# Side-chain swaps in a minibinder for a UspA domain

The target is a UspA domain-containing protein from Chloroflexota.

Target sequence: MKRWRGSPVYSNILVPLDVSELAEKALPHAISLAKNESATLHLVHVFTSHPSMMVSTGGLSEDINPAQAADIGRQLEEANIQQAQSYLDRVASRARGDGVKTETALLEGSPHEELAKYAKENGVGAIVICTHGRGGLQRMLIGSVADKLIRSGEVPVMVIPALSYRTEPA

Starting binder: SEEEEELEEEFKEMYEEYGIYGFYLELDNGNGIVVFWDKLTSEKILQLLYHYVKSHVSPEKREEAEERIEEFREKIEEEQ

Modelled complex:
């Protein structure tokens, strides 16, 4: 009988989080898997820097000189980073409350590239993500981070269909 | 079924174009998961699926799910 006795246990599982309710639907599955494998759960958010902070301040045009616009842009970026880190800390606290060793990381760059790099550097055995629709690549994967991660083949990807957890009112 | 045929075609395309295996595991209530991996990680992924079945598949469906995983493992070994 070839029933996996004595085989290596996965040590690391990655959940990409984008501060959305959809991404969080992957967490129960990832936590359960991490418990079963005695694995570390990695909660990772990747943000992209805006090339022009002045353009991103929209609606603040009338009495703002370039130096003021740059300072406002810097303050907004710092606030966004702090908010993202606070979010990761709250989710990690919940996972740790369930008894799972949990790490967080806030990365800057191209999401699929940074997630793949993080996974390789940390020995991640699987990335767990949630998508719309039934189990297929469609709807979430066209032009998405998940699609690029899957096609790269650099790390296994477990896809949780978000629609499987909806219930209709009676 | 149309849905199973669509998944199988997607799995075939992923394998032929990218060398990526895909496996669909049905859970209770018609929910499911899909896992994608390259052949170099197959042993680790099959272990993960086996442990996932123990946690998320009801006892009456576990034997069938484990048999499907084993059959898939055998297919992978034949292709190597």
């Amino acid at each position: 009988m070839k029933r996996w006795r004595g085989s290596p246990v996965y040590s690391n599982i990655l959940v990409p989080l984008d501060v959305s309710e959809l991404a969080e639907k992957a967490l129960p599955h990832a936590i359960s898997l991490a418990k079963n494998e005695s694995a570390t759960l990695h909660l990772v958010h990747v943000f992209t820097s805006h090339p022009s902070m002045m353009v991103s301040t929209g609606g603040l045009s009338e009495d703002i000189n370039p130096a003021q616009a740059a300072d406002i842009g810097r303050q907004l970026e710092e606030a966004n980073i702090q908010q993202a880190q606070s979010y990761l800390d709250r989710v990690a606290s919940r996972a740790r409350g369930d008894g799972v060793k949990t790490e967080t990381a806030l990365l800057e760059g191209s999401p699929h590239e940074e997630l793949a790099k993080y996974a390789k550097e940390n020995g991640v055995g699987a990335i767990v993500i949630c998508t719309h629709g039934r189990g297929g690549l469609q709807r979430m994967l066209i032009g998405s981070v998940a699609d690029k991660l899957i096609r790269s083949g650099e790390v296994p990807v477990m896809v949780i269909p978000a629609l499987s957890y909806r219930t209709e009112p009676a | 079924s149309e849905e199973e045929e669509e998944l199988e075609e997607e799995f075939k395309e992923m394998y032929e174009e990218y060398g990526i295996y895909g496996f669909y595991l049905e859970l209770d209530n018609g929910n499911g998961i899909v896992v994608f991996w390259d052949k170099l990680t197959s042993e680790k992924i099959l272990q993960l699926l086996y442990h996932y079945v123990k946690s998320h598949v009801s006892p009456e469906k576990r034997e069938e799910a484990e048999e499907r995983i084993e059959e898939f493992r055998e297919k992978i070994e034949e292709e190597q």

All structures here, and the effect of every swap, are computed predictions rather than measurements.

## Round 1: p.Glu10Lys/p.Leu46Arg

In the starting binder, our parent, Glu10 grazes target Leu137 and Gln138, while Leu46 rests on target Trp4. What happens if both become positively charged?

Prediction: The pair is predicted to be damaging. No reliable binding arrangement emerges, so neither swap can be singled out.

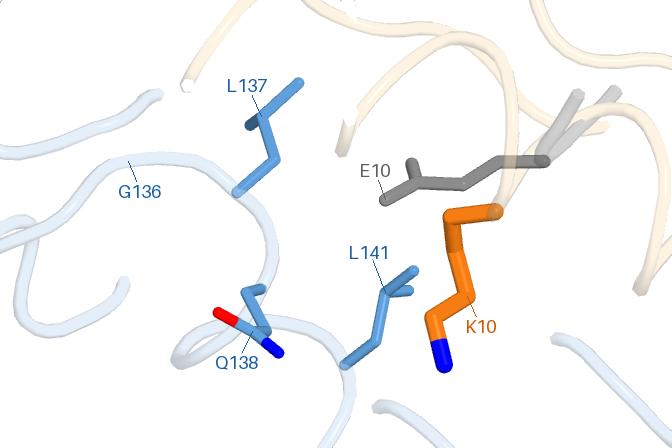
Binder p.Glu10Lys near target Leu137 and Gln138, with the old side chain gray, the new one orange and target residues blue. Each close-up shows one of several predicted models, with close polar atoms joined by dashes; the text follows the consensus of the predictions, so the two can differ.

## Round 2: p.Gly32Tyr/p.Ile33Arg/p.Lys44Asn/p.Glu66Arg

Gly32 brushes target Pro161, Ile33 lies against target Met158 and Ile160, and Lys44 meets target Tyr10. Glu66 has no steady partner. How do four swaps fare together?

Prediction: This variant is predicted to bind worse. Tyr32 reaches target Tyr165, but the binder shifts and loses Val34's backbone hydrogen bond to target Val159. Charged Arg33 makes only glancing contacts and probably suits this nonpolar patch poorly.

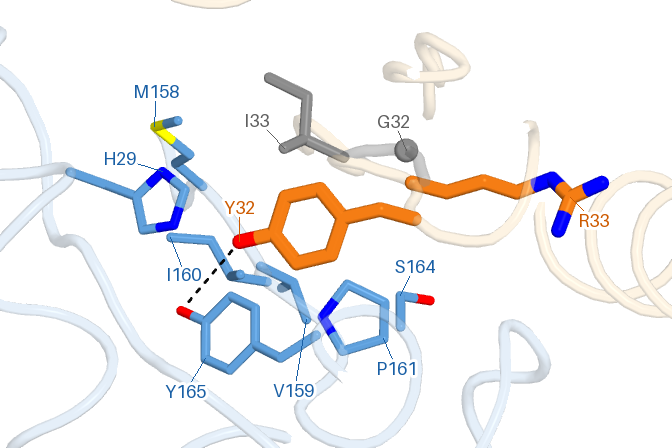
Binder p.Ile33Arg/p.Gly32Tyr near target Met158, Ile160 and Tyr165.

## Round 3: p.His51Thr

On the binder's second helix, His51 hydrogen-bonds to target Glu37. Can threonine stand in?

Prediction: The swap is predicted to be tolerated, with little change, and the parent stays. Thr51 keeps the bond and touches target Leu33 and Asn36, so a hydroxyl apparently serves as well as the ring.

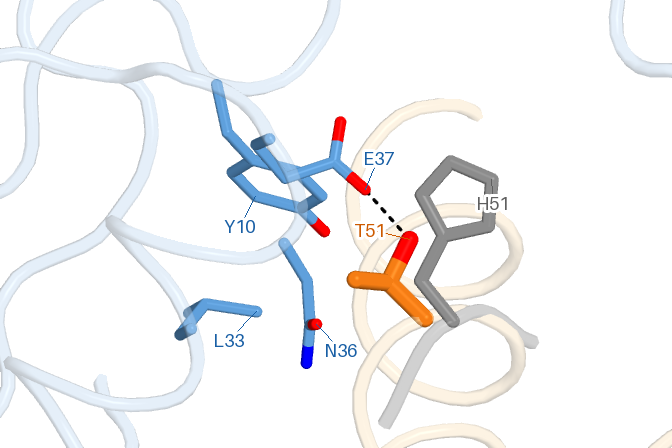
Binder p.His51Thr near target Leu33, Asn36 and Glu37.

## Round 4: p.Phe36Ile/p.Ile45Leu

Phe36, on the binder's second strand, nestles against target Leu137, Ile150 and Val159. Ile45 contacts target Pro156 and Tyr10. Is staying hydrophobic enough?

Prediction: The result is a far poorer predicted binder, with no dependable placement. Shape may matter at one or both positions.

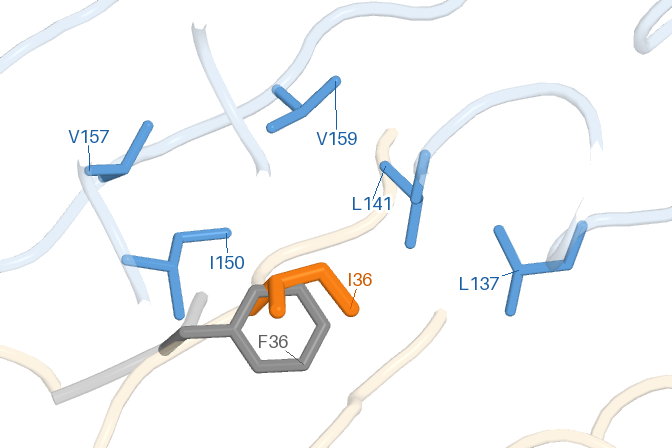
Binder p.Phe36Ile near target Leu137, Ile150 and Val159.

## Round 5: p.Glu3Lys/p.Ile33Met

Glu3 has no lasting target contact, while Ile33 covers target Met158 and Ile160. What do a charge reversal and a more flexible chain bring?

Prediction: Together they are predicted to be damaging, and the complex is uncertain. Branched isoleucine may fit best, though both replacements came with other swaps.

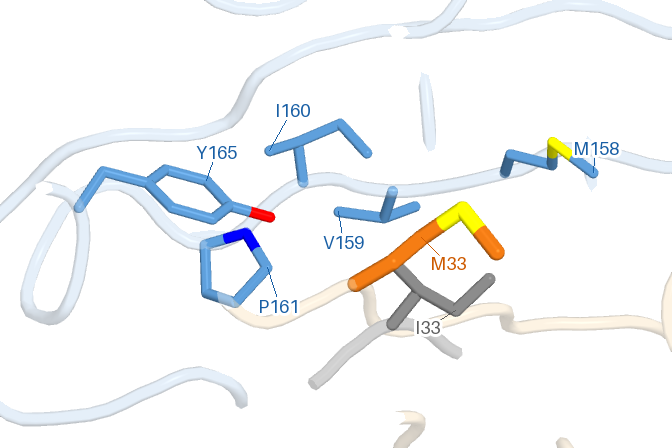
Binder p.Ile33Met near target Met158 and Ile160.

## Round 6: p.Val34Ile

Val34 pairs its backbone with the target strand at Val159. Does one extra carbon matter?

Prediction: The swap is predicted to be advantageous, and this design becomes the parent. Strand pairing holds, while binder Asn31 moves its hydrogen bond from target Ser164 to the Arg166 backbone. Isoleucine may fill space better, but the contacts offer no clear explanation.

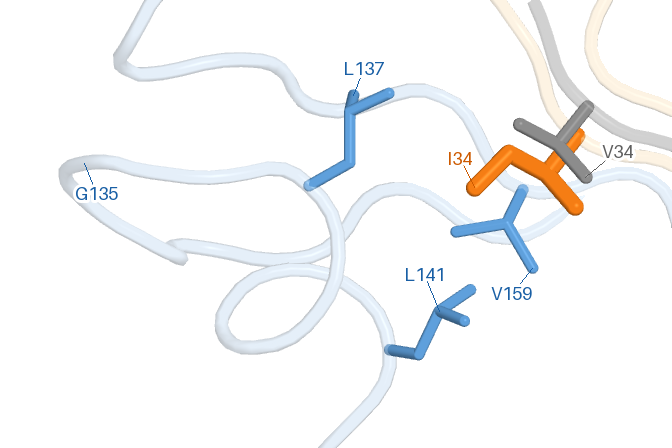
Binder p.Val34Ile near target Leu137, Leu141 and Val159.

## Round 7: p.Tyr52His/p.Glu67Gln

Tyr52 hydrogen-bonds to target His29 and leans on target Met158. Glu67 makes no steady contact. Will a smaller ring and a neutral amide do?

Prediction: The variant is predicted to bind worse. His52 keeps Met158 but loses His29, and the binder shifts. The shorter side chain probably cannot span both.

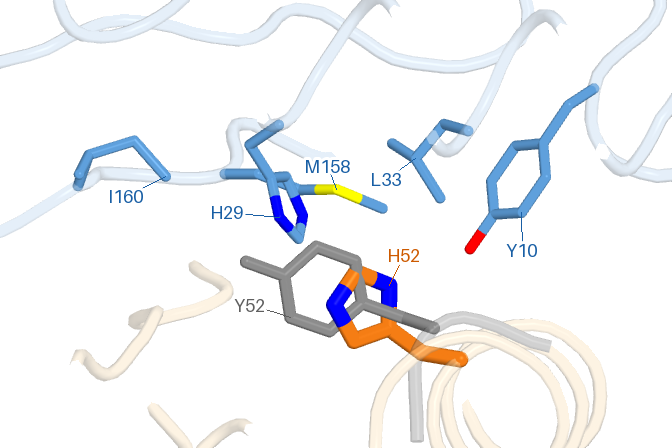
Binder p.Tyr52His near target His29 and Met158.

## Round 8: p.Val35Asn

Val35, on the pairing strand, sits against target Met158. What does a polar side chain do here?

Prediction: It is predicted to be severely damaging. Asn35 only skims target Val157 and Met158, and the binder moves. Asparagine likely offers too little nonpolar surface, and it favors strands less than valine does.

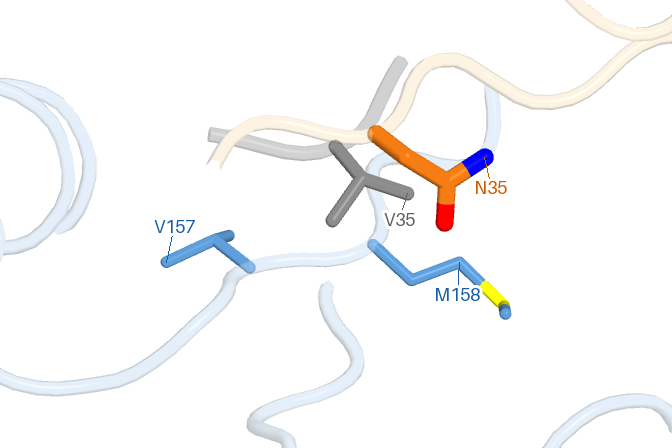
Binder p.Val35Asn near target Val157 and Met158.

## Round 9: p.Tyr24Ser/p.Phe36His/p.Gln47Met/p.Glu70Asp

Phe36 contacts target Ile150 and Val159, and Gln47 touches target Val9. Tyr24 and Glu70 lack steady target partners. How does this combination fare?

Prediction: It is predicted to bind far worse, with no convincing complex. Polar His36 among hydrophobic residues is one suspect, though removing Tyr24's ring might also disturb the binder's fold.

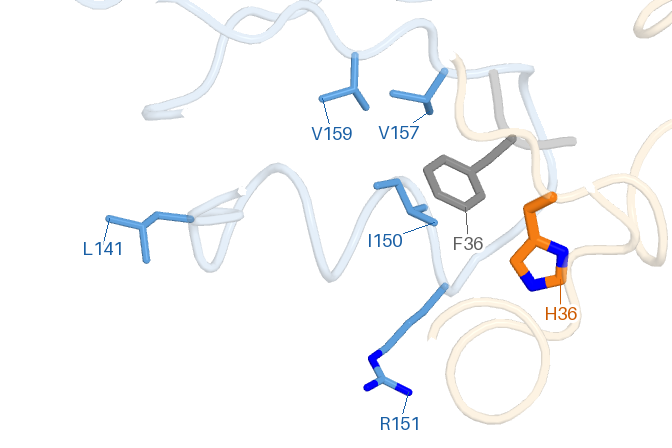
Binder p.Phe36His near target Ile150 and Val159.

## Round 10: p.Glu6Arg/p.Glu66Arg

Neither glutamate holds a steady contact with the target. Does their charge matter?

Prediction: The double reversal gives a poorer predicted binder. Arg66 stays uninvolved, but Arg6 lies close to target Arg139, suggesting repulsion. Binder Asn31 also loses its bond to target Arg166.

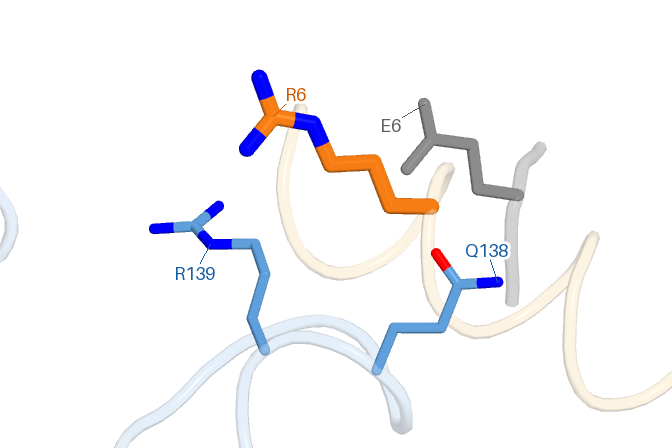
Binder p.Glu6Arg near target Gln138 and Arg139.

## Round 11: p.Leu48Tyr

Leu48, on the second helix, fits among target Tyr10, Leu33 and Met158. What about an aromatic ring?

Prediction: The swap is predicted to be damaging. Tyr48 keeps all three partners, while binder Met14 loses target Arg151. Crowding is possible, but the contacts do not settle the cause.

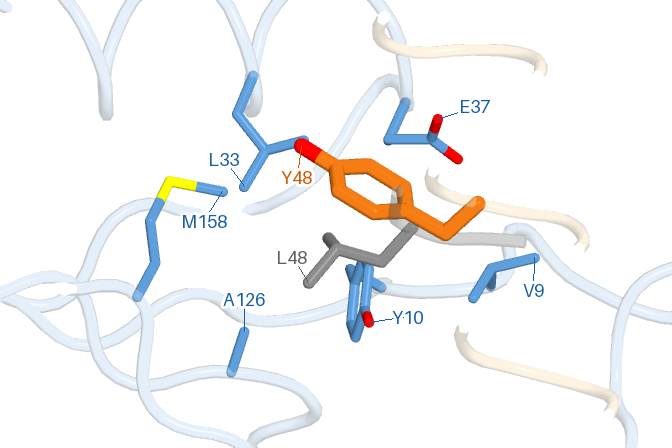
Binder p.Leu48Tyr near target Tyr10, Leu33 and Met158.

## Round 12: p.Leu27Tyr/p.Tyr52Phe

Leu27 grazes target His29, to which Tyr52 hydrogen-bonds. Can the hydroxyl move from one binder position to the other?

Prediction: This design is predicted to bind worse. Tyr27 does bond to His29, but the binder shifts and Phe52 merely brushes target Leu33. With round 7, this suggests that position 52 prefers tyrosine, although neither round isolates it.

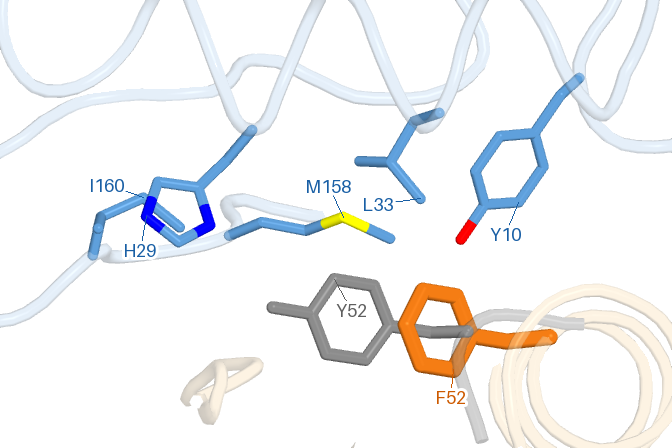
Binder p.Tyr52Phe near target His29, Leu33 and Met158.

## Round 13: p.Phe36Ile

Phe36 lies against target Ile150 and Val159. What does isoleucine do here on its own?

Prediction: It makes a poorer predicted binder. Ile36 adds target Leu137 and Leu141, but the binder shifts, parting Val35 from target Met158 and Lys44 from target Tyr10. A large, flat ring probably seats the strand better.

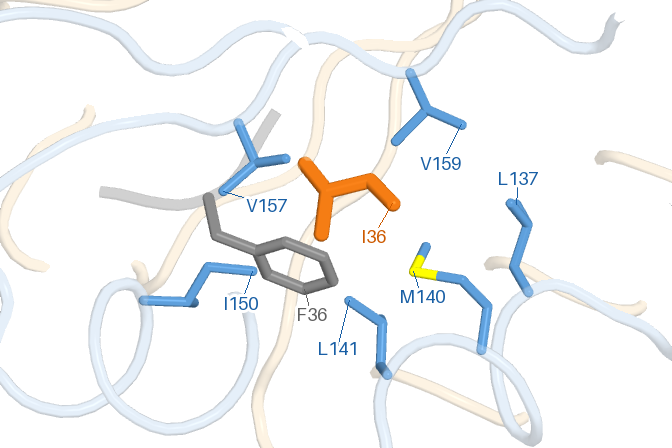
Binder p.Phe36Ile near target Leu137, Leu141, Ile150 and Val159.

## Round 14: p.Asn29Phe

Asn29, in a binder loop, touches the target's tail and hydrogen-bonds to its Glu168 backbone. What if a ring replaces the amide?

Prediction: The swap is predicted to be tolerated, without real gain, so the parent stays. Phe29 lies along target Arg166 to Pro169, perhaps making up for the lost bond.

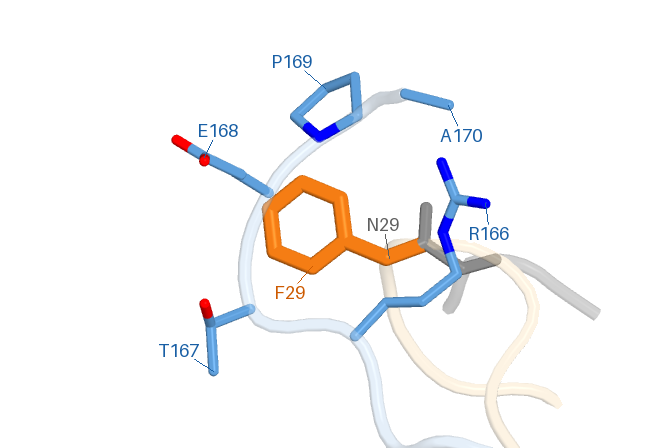
Binder p.Asn29Phe near target Arg166 to Ala170.

## Round 15: p.Gly30Gln/p.Lys44Gln/p.Ile45Ala/p.His51Thr

Gly30 grazes target Arg166. The backbones of Lys44 and Ile45 hydrogen-bond to target Tyr10, Ile45 also touches target Pro156, and His51 bonds to target Glu37. What follows from changing all four?

Prediction: The set is predicted to be strongly advantageous and becomes the parent. The binder repositions, giving up both Tyr10 bonds. Gln44 meets target Val9 and Pro156, Ala45 keeps Pro156, Thr51 keeps Glu37, and Leu48 gains target Ala126. Smaller side chains may let the helix settle differently, but no single swap earns the credit; Thr51 alone changed little in round 3.

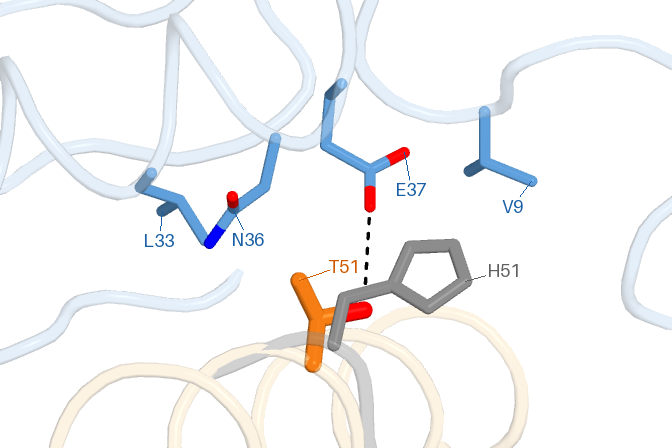
Binder p.His51Thr near target Leu33 and Glu37.

## Round 16: p.Ile34Leu/p.Val35Thr

Ile34 pairs with target Val159 and touches target Pro161, while Val35 rests on target Met158. Are similarly sized residues interchangeable here?

Prediction: The variant is predicted to bind far worse. Leu34 keeps the pairing and reaches target Met140, but Thr35 hardly contacts Met158. As in round 8, polarity at 35 is the likely problem, though Leu34 may contribute.

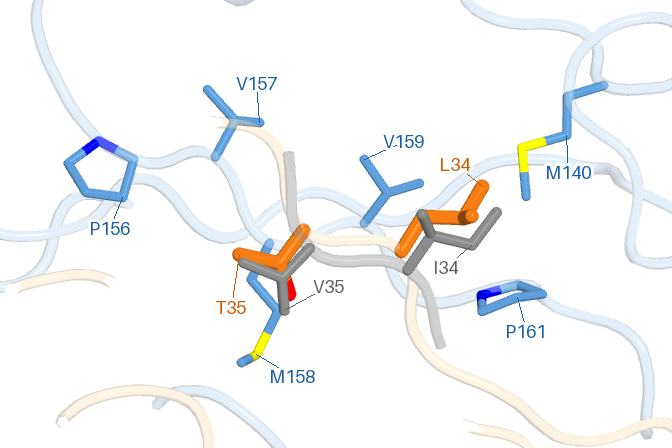
Binder p.Ile34Leu/p.Val35Thr near target Met140, Met158 and Val159.

## Round 17: p.Phe36Tyr/p.His56Met

Phe36 contacts target Ile150 and Val159, and His56 hydrogen-bonds to target Ser32. What comes of adding a hydroxyl to one and making the other nonpolar?

Prediction: This is a better predicted binder, and both swaps are kept. Tyr36 retains its contacts and hydrogen-bonds to the backbone of target Gly136 and Gln138. Met56 lies against target His29 and Ser32, and binder Glu6 gains a salt bridge to target Arg139. Tyr36 may steady that target loop, though the two swaps cannot be separated.

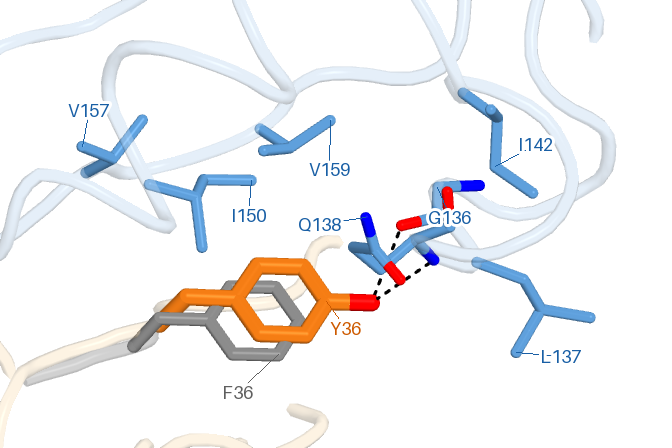
Binder p.Phe36Tyr near target Gly136, Gln138, Ile150 and Val159.

## What the target asks of a binder

The best design carries the swaps from rounds 6, 15 and 17 and is predicted to bind far better than the start.

Final binder: SEEEEELEEEFKEMYEEYGIYGFYLELDNQNGIIVYWDKLTSEQALQLLYTYVKSMVSPEKREEAEERIEEFREKIEEEQ

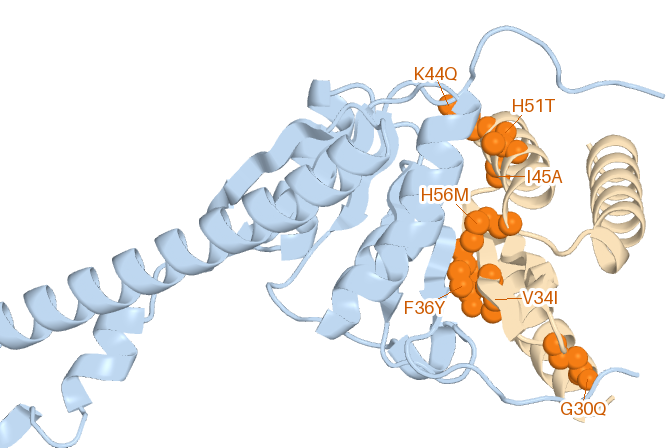
The final complex, with the target pale blue, the binder pale orange and side chains that differ from the start as orange spheres.

The predictions favor a binder strand whose positions 34 and 36 pair with the backbone of target Val159 and Val157. Branched, nonpolar side chains suit 33 to 35, with Ile33 and Val35 covering target Met158. Position 36 favors a large aromatic ring against target Ile150, with tyrosine also reaching the neighboring loop.

On the second helix, they favor Leu48 against target Leu33 and Met158, Tyr52 bonded to target His29, and a hydrogen-bond donor at 51 for target Glu37. Gln44 and Ala45 beside target Pro156, and Met56 beside target Ser32, have support only in combination with other swaps. On the first helix, acidic residues at 6 and 10 complement target Arg139.

The predictions argue against polar side chains at 35, isoleucine at 36 and tyrosine at 48. Less directly, they disfavor positive charge at 6, 10 or 33 and any replacement tried for Tyr52.